# Reading an Interface, One Swap at a Time: A Three-Helix Binder on TFIID Subunit 1-like

## The starting design and how it sits

Our target is the transcription initiation factor TFIID subunit 1-like, from Euteleostomi, perhaps just one domain of it. Nothing here has been measured: structures and outcomes alike are computed. Whether any of these designs really binds is unknown.

Target sequence: MVTLSSVLESIINDMRDLPNTYPFHTPVNGKVVKDYYKIITRPMDLQTLRENVRKRMYPSREEFRESVELVYKNSATYNGAKHPLTLVSQAMLNLCDEKLKEVDVYLLLGLHILAKRLKGC

Starting design, a 66-residue minibinder: MSAEDIRLKDQYLEMARKEIERMKQDGSVSAAEVETAETVHVLGQDFLSNKDHLAAFMALVEADNQ

How does the starting design sit? It has three helices, and all of them touch the target. On helix 1, the binder's M15, E19 and M23 lie near the target's R117 and L118, and E19 also forms a salt bridge with R117. On helix 2, V40, L43, F47 and L48 meet a greasy stretch of the target that includes L107, L108 and L111, while T39 touches V2. On helix 3, F57 and L60 reach L111, A115, L108 and H112. Polar contacts sit around the edges: N50 with E62, D64 with H112 and K119, and N65 with K119.

Each design below is compared with the best design so far, which at first is this one.

## T36I, A37I and V40W

What does swapping in T36I, A37I and V40W together do to the binder's predicted affinity for the target?

Prediction: it lowers it, by a large margin. The best design so far stays as it is.

All three residues are on helix 2. V40 rests on the target's Y106, G110 and L111, while T36 and A37 only graze Y106 and L114. With the swaps, the model finds no reliable placement for the binder, so no new contacts can be read. Perhaps the added bulk crowds a close-fitting surface, but the three swaps can't be separated.

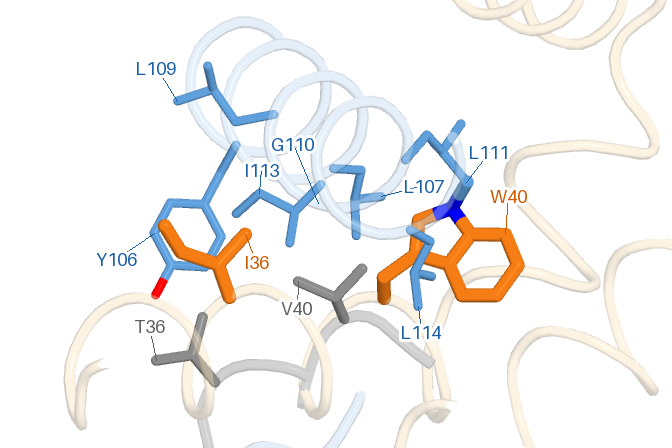
Close-up of V40W and T36I near the target's Y106, G110, L111 and L114, with the old side chains gray, the new ones orange and the target's residues blue. Dashes in these pictures mark polar contacts in a single prediction; the text counts only contacts that most of the models share.

## L43V, D46Y and F47K

Where does the L43V, D46Y and F47K variant stand relative to the best design so far in predicted binding?

Prediction: far behind it. Nothing is carried forward.

L43 touches the target's T3, L4 and L107. D46 sits lightly by L4 and the loop at P59, S60 and R61. F47 lies against D104, L107, L108 and L111. The variant's position is too uncertain to show what replaces these contacts. One likely contributor is F47K, which sets a charge among leucines.

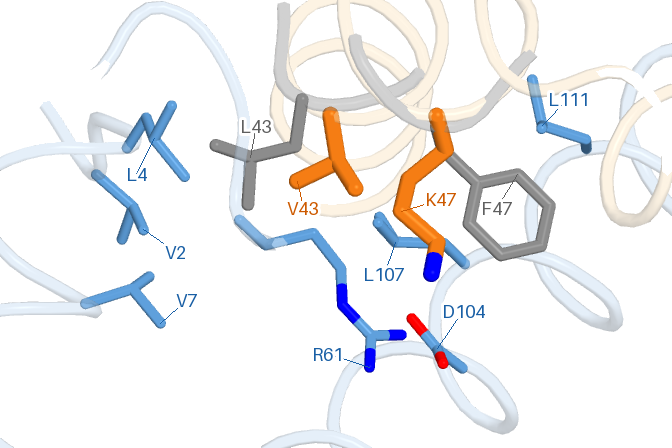
Close-up of F47K and L43V, with the variant laid onto the earlier design's pose, near the target's L4, D104, L107 and L111.

## A16L, F47E and A56S

Relative to the best design so far, is the A16L, F47E and A56S variant predicted to be a tighter or a looser binder?

Prediction: looser, and by a lot. The best design so far is unchanged.

A16 on helix 1 lightly touches the target's L114 and L118, and A56 on helix 3 lightly touches L108. F47 has the broadest contact of the three. Again the modelled placement is unreliable. A plausible reason is that F47E brings a negative charge towards D104, which is also negative, though the other two swaps may matter too.

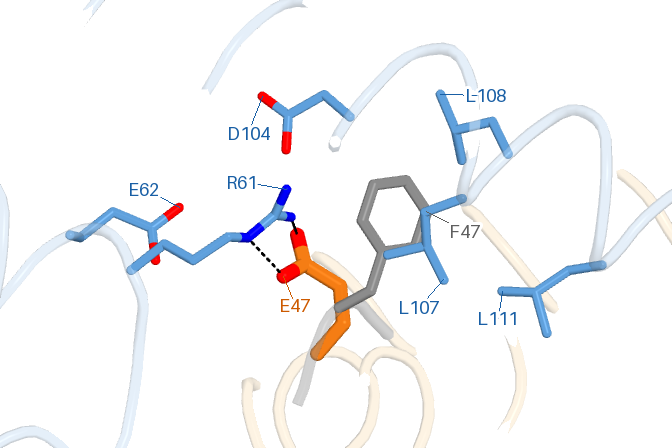
Close-up of F47E near the target's D104, L107, L108 and L111.

## A16F

Following A16F alone, how does the binder compare with the best design so far in its predicted binding?

Prediction: it binds better. This variant becomes the best design so far.

Where A16 only grazes L114 and L118, F16 rests firmly on the target's L111, L114, A115 and L118. The binder's A56, itself unchanged, also sits more closely on L108. The likely reason is simple: a large aromatic side chain covers greasy surface that alanine is too small to reach. Because this is a single swap, the credit is its own.

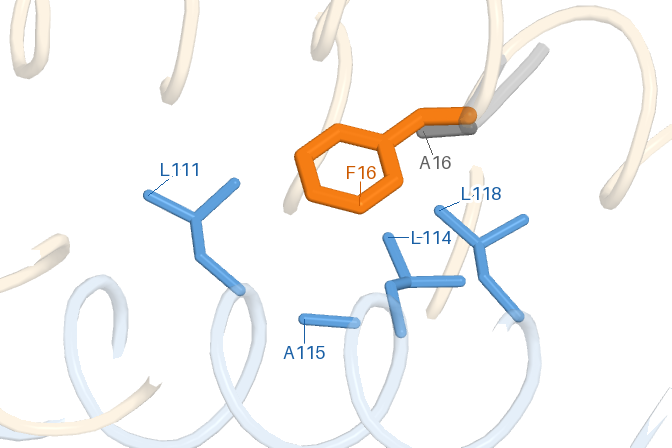
Close-up of A16F near the target's L111, L114, A115 and L118.

## M23D, A37I and V40F

Is predicted binding better after M23D, A37I and V40F, or not?

Prediction: not. It's much worse, and F16 carries on without these swaps.

M23 rests on the target's R117, A37 brushes L114, and V40 touches Y106, G110 and L111. The variant has no dependable placement, so its contacts stay unknown. Extra bulk at 37 and 40 may be hard to fit, as with the earlier A37I and V40W set. Notice that A37I is in both, so position 40 can't be blamed alone.

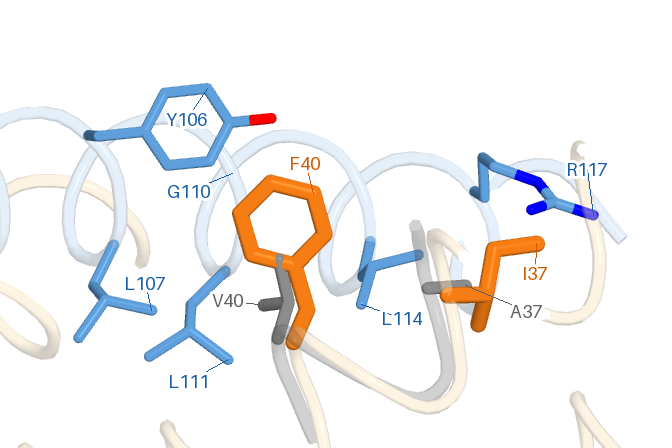
Close-up of V40F and A37I near the target's Y106, G110, L111 and L114.

## M15K, T36S and T39S

What do M15K, T36S and T39S do together to the binder's predicted affinity?

Prediction: nothing meaningful; affinity holds steady. The best design so far keeps its place.

K15 still lies on the target's L118, S36 still grazes Y106, and S39 still touches V2. The one recorded loss is elsewhere, a hydrogen bond from D64's backbone to K119. Since the direct contacts survive, an even result is unsurprising.

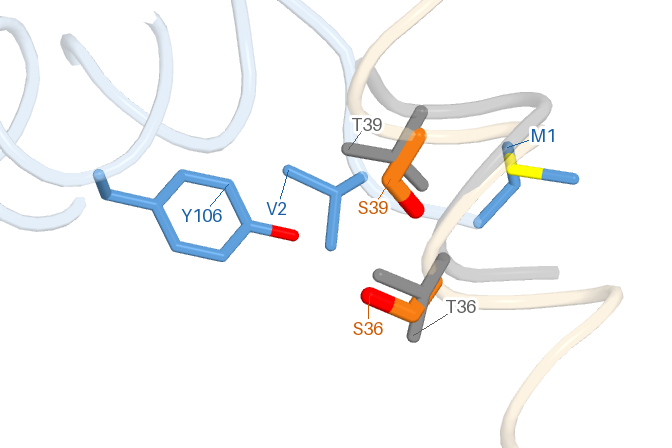
Close-up of T39S and T36S near the target's M1, V2 and Y106.

## F16M, M23Y and F47D

Where does the F16M, M23Y and F47D variant stand relative to the best design so far in predicted binding?

Prediction: far behind it. The swaps are dropped.

This set changes three contacts at once: F16 on L111, L114, A115 and L118; M23 on R117; and F47 on D104 and its neighboring leucines. The model can't settle where the variant sits. F47D probably hurts, since it puts a short acid near the target's own acid, D104, but the set doesn't isolate it.

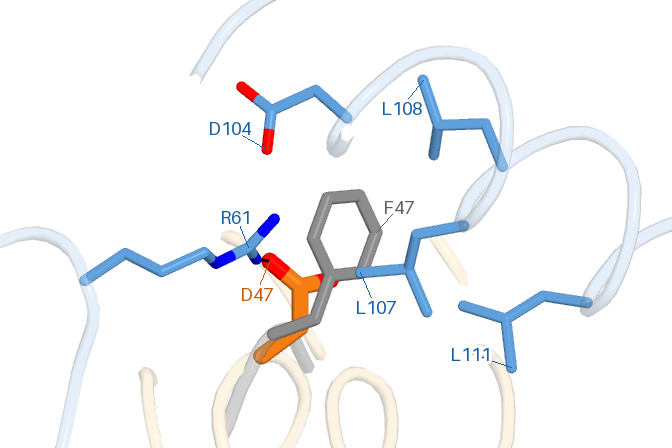
Close-up of F47D near the target's R61, D104, L107, L108 and L111.

## R22L, M23P and F47L

Is the R22L, M23P and F47L variant predicted to be a tighter or a looser binder than the best design so far?

Prediction: looser, by a wide margin. The best design so far stands.

R22 lightly touches the target's L118 and C121, M23 lies on R117, and F47 covers D104, L107, L108 and L111. No trustworthy arrangement emerges for the variant. M23P is one suspect, because proline fits poorly inside a helix. F47L keeps the site greasy but loses the aromatic ring, and its own effect can't be told from this set.

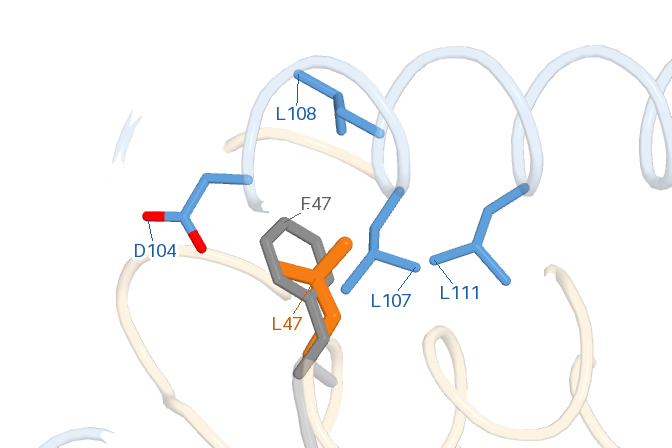
Close-up of F47L, with the variant laid onto the earlier design's pose, near the target's D104, L107, L108 and L111.

## M23D

Following M23D alone, how does the binder compare with the best design so far in predicted binding?

Prediction: it binds worse, though the drop is not among the largest. M23 stays.

D23 does gain something, a salt bridge with the target's R117. In exchange, M23's packing on R117 goes, and the binder's Y12 loses its contact with L118. Perhaps the new charge pair doesn't repay the lost packing, especially as E19 already pairs with R117.

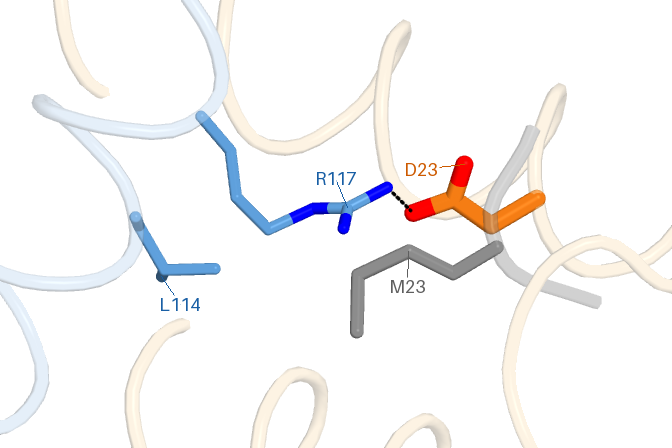
Close-up of M23D near the target's L114 and R117.

## F47R

Is predicted binding better after F47R, or not?

Prediction: not. It's far worse, and F47 remains.

This time position 47 changes alone. The model loses confidence in where the binder sits, so R47's contacts can't be described. Arginine's charge is opposite to that of the target's D104, yet that evidently isn't enough. A likely reason is that a charged group suits L107, L108 and L111 badly.

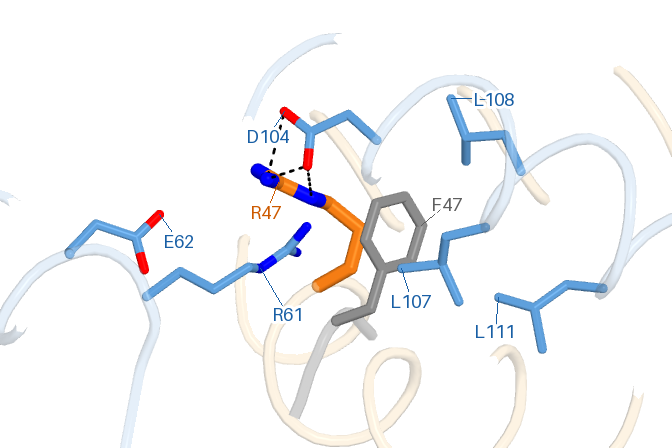
Close-up of F47R near the target's D104, L107, L108 and L111.

## E19T, T36V and F57H

What does the trio E19T, T36V and F57H do to the binder's predicted affinity?

Prediction: it lowers it, by a large margin. None of the three is kept.

Here the contacts can be read. T19 still touches the target's R117 but loses L118 and the salt bridge. H57 keeps L111 and loses A115. V36 grazes Y106 much as T36 does. Elsewhere L43 gains V7, and Y12 loses L118. Losing E19's charge pairing is a reasonable partial explanation, but the swaps share the blame.

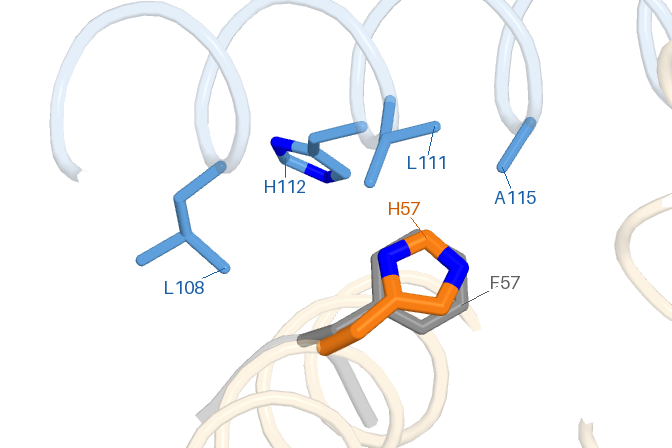
Close-up of F57H near the target's L108, L111, H112 and A115.

## R22N, V40I and L43I

Where does the R22N, V40I and L43I variant stand relative to the best design so far in predicted binding?

Prediction: behind it. The best design so far doesn't change.

Does that match the contacts? Not obviously. I40 adds the target's L107 and L114 to what V40 touches, and I43 adds V2 to L43's partners. Only N22 loses ground, giving up a light touch on L118 and C121. The contacts don't explain this result, which is a useful warning: more contacts need not mean better predicted binding.

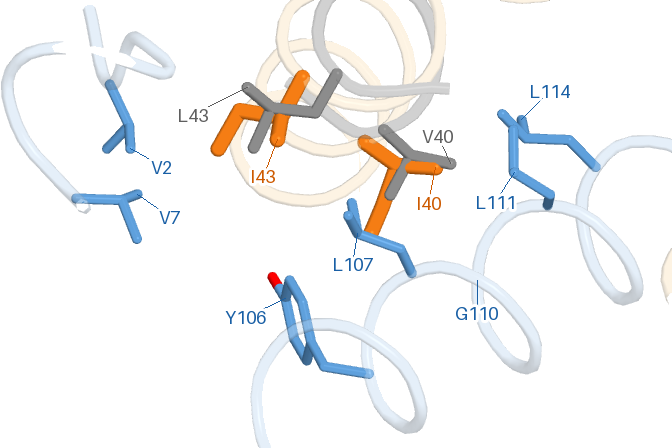
Close-up of V40I and L43I near the target's V2, V7, Y106, L107 and L111.

## F47Y

Is the F47Y variant predicted to be a tighter or a looser binder than the best design so far?

Prediction: neither; affinity is about the same. F47 stays for now.

Y47 touches the same four target residues as F47: D104, L107, L108 and L111. Tyrosine keeps the aromatic ring and adds a hydroxyl, so the likely reason for the even result is that the ring does most of the work.

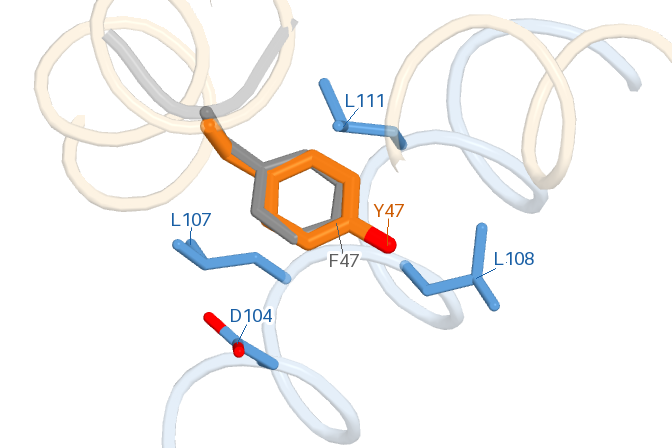
Close-up of F47Y near the target's D104, L107, L108 and L111.

## L43K

Following L43K, how does the binder compare with the best design so far in predicted binding?

Prediction: it binds far worse. L43 is retained.

K43 holds on to the target's T3 and L107 but loses L4, and the neighboring D46 loses S60. This single swap trades a greasy side chain for a charged one, and the charge is probably poorly suited to a pocket lined by leucines.

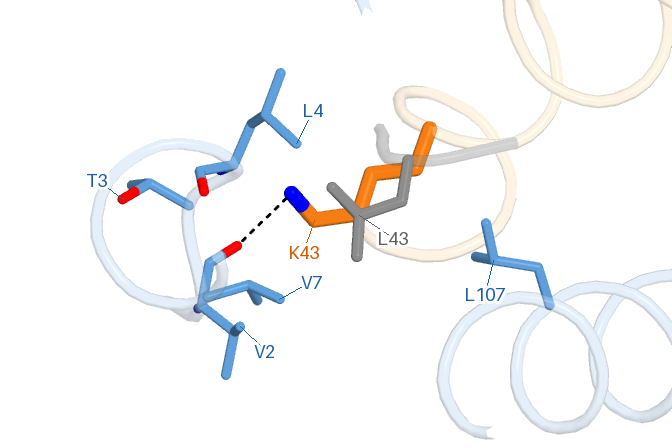
Close-up of L43K near the target's V2, T3, L4, V7 and L107.

## M15K

Is predicted binding better after M15K on its own, or not?

Prediction: not better; essentially unchanged. The best design so far keeps M15.

K15 still lies on the target's L118, as M15 does. Lysine's long carbon chain can plausibly stand in for methionine here. The result agrees with the earlier set that contains the same swap.

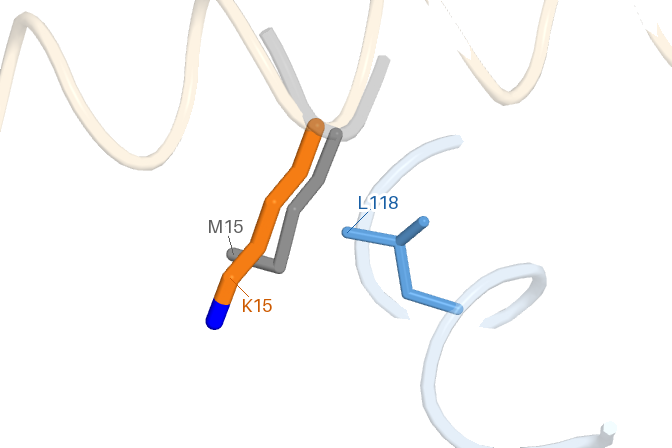
Close-up of M15K near the target's L118.

## D46E, F47Y and L54F

What do D46E, F47Y and L54F do together to the binder's predicted affinity?

Prediction: they raise it. All three are carried forward.

D46 touches the target's S60 and sits near E62, a like charge. E46 keeps S60 and adds a salt bridge with R61 and a hydrogen bond to R61's backbone. Y47 keeps F47's contacts, and position 54 has no steady target contact before or after. F47Y alone is about level, so the new pairing with R61 is a likely source of the gain, though L54F isn't ruled out.

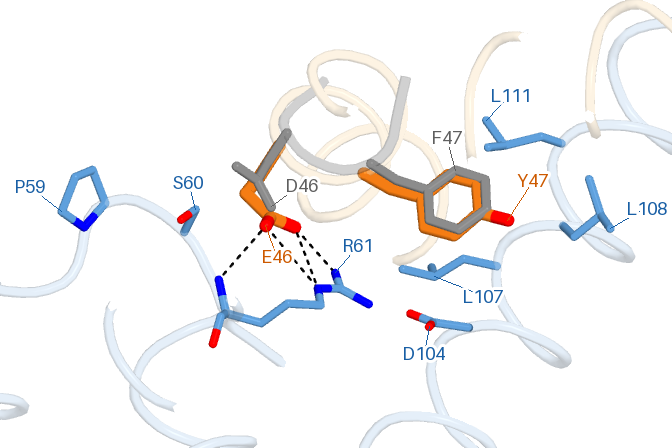
Close-up of F47Y and D46E near the target's S60, R61, D104, L107 and L111.

## L43P

Where does the L43P variant stand relative to the best design so far in predicted binding?

Prediction: far behind it. L43 stays again.

L43 touches T3, L4 and L107 from the middle of helix 2. With proline there, the model no longer places the binder reliably. Proline tends to disrupt a helix, which probably matters as much as the lost leucine.

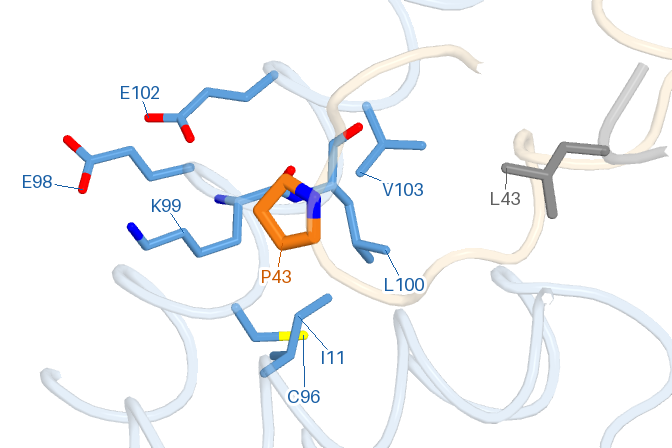
Close-up of L43P, with the variant laid onto the earlier design's pose, near the target's I11, K99, L100 and V103.

## E46R

Is the E46R variant predicted to be a tighter or a looser binder than the best design so far?

Prediction: looser. E46 is kept.

R46 still touches the target's S60, and it gains P59, including a hydrogen bond to P59's backbone. What it gives up is E46's salt bridge and backbone hydrogen bond with R61. Two positive charges repel, so arginine is a likely mismatch beside R61.

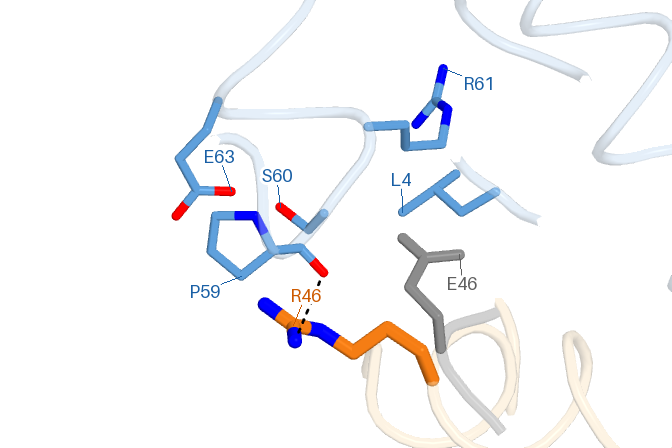
Close-up of E46R near the target's L4, P59, S60 and R61.

## A31P, Y47W and A56Q

Following A31P, Y47W and A56Q, how does the binder compare with the best design so far in predicted binding?

Prediction: it binds better. The three swaps are adopted.

W47 keeps Y47's contacts with L107, L108 and L111 and adds a hydrogen bond to D104. Q56 touches L108 less than A56 does, and position 31 has no steady target contact either way. E46 gains L4 but loses its salt bridge with R61, while N50 hydrogen-bonds to E62. Tryptophan's larger aromatic surface may help, but no design tests it alone.

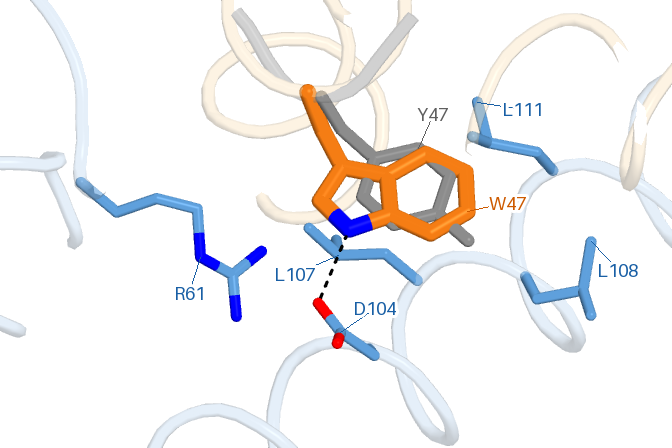
Close-up of Y47W near the target's R61, D104, L107, L108 and L111.

## The overall best

That last variant is the overall best, predicted to bind far better than the starting design. It carries A16F, A31P, D46E, F47W, L54F and A56Q.

Final design: MSAEDIRLKDQYLEMFRKEIERMKQDGSVSPAEVETAETVHVLGQEWLSNKDHFAQFMALVEADNQ

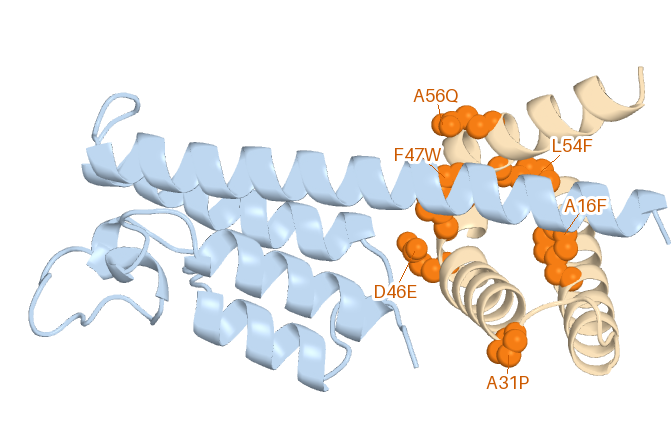
The whole final complex, with the target pale blue, the binder pale orange and the side chains that differ from the start shown as orange spheres.

## What this target wants from a binder

What do the predictions favor? First, a large aromatic at position 47, against the target's L107, L108, L111 and D104. Phenylalanine and tyrosine are about level, and tryptophan belongs to the best design. Arginine alone is far worse, and lysine, glutamate, aspartate and leucine appear only in sets that fail badly.

Second, they favor phenylalanine at 16, over L111, L114, A115 and L118, the clearest single gain. Third, they favor leucine at 43, near T3, L4 and L107. Lysine or proline there is far worse alone, while valine and isoleucine appear only in losing sets.

At the edges, charge matters. An acid at 46 suits R61 better than arginine does, and glutamate arrives with a gain it shares with other swaps. E19's pairing with R117 looks worth keeping, though its loss is tested only in company. At 23, methionine is preferred to aspartate, even with R117 nearby.

Some advice stays tentative. Larger residues at 37 and 40 appear only in losing sets, so keeping alanine and valine is the cautious choice. Position 15 tolerates lysine. The separate effects of P31, F54 and Q56 remain unknown.

So the predictions favor broad, greasy, aromatic contact at the center and well-matched charges at the rim. They advise against charges at 43 and 47, and against proline at 43 in the middle of helix 2.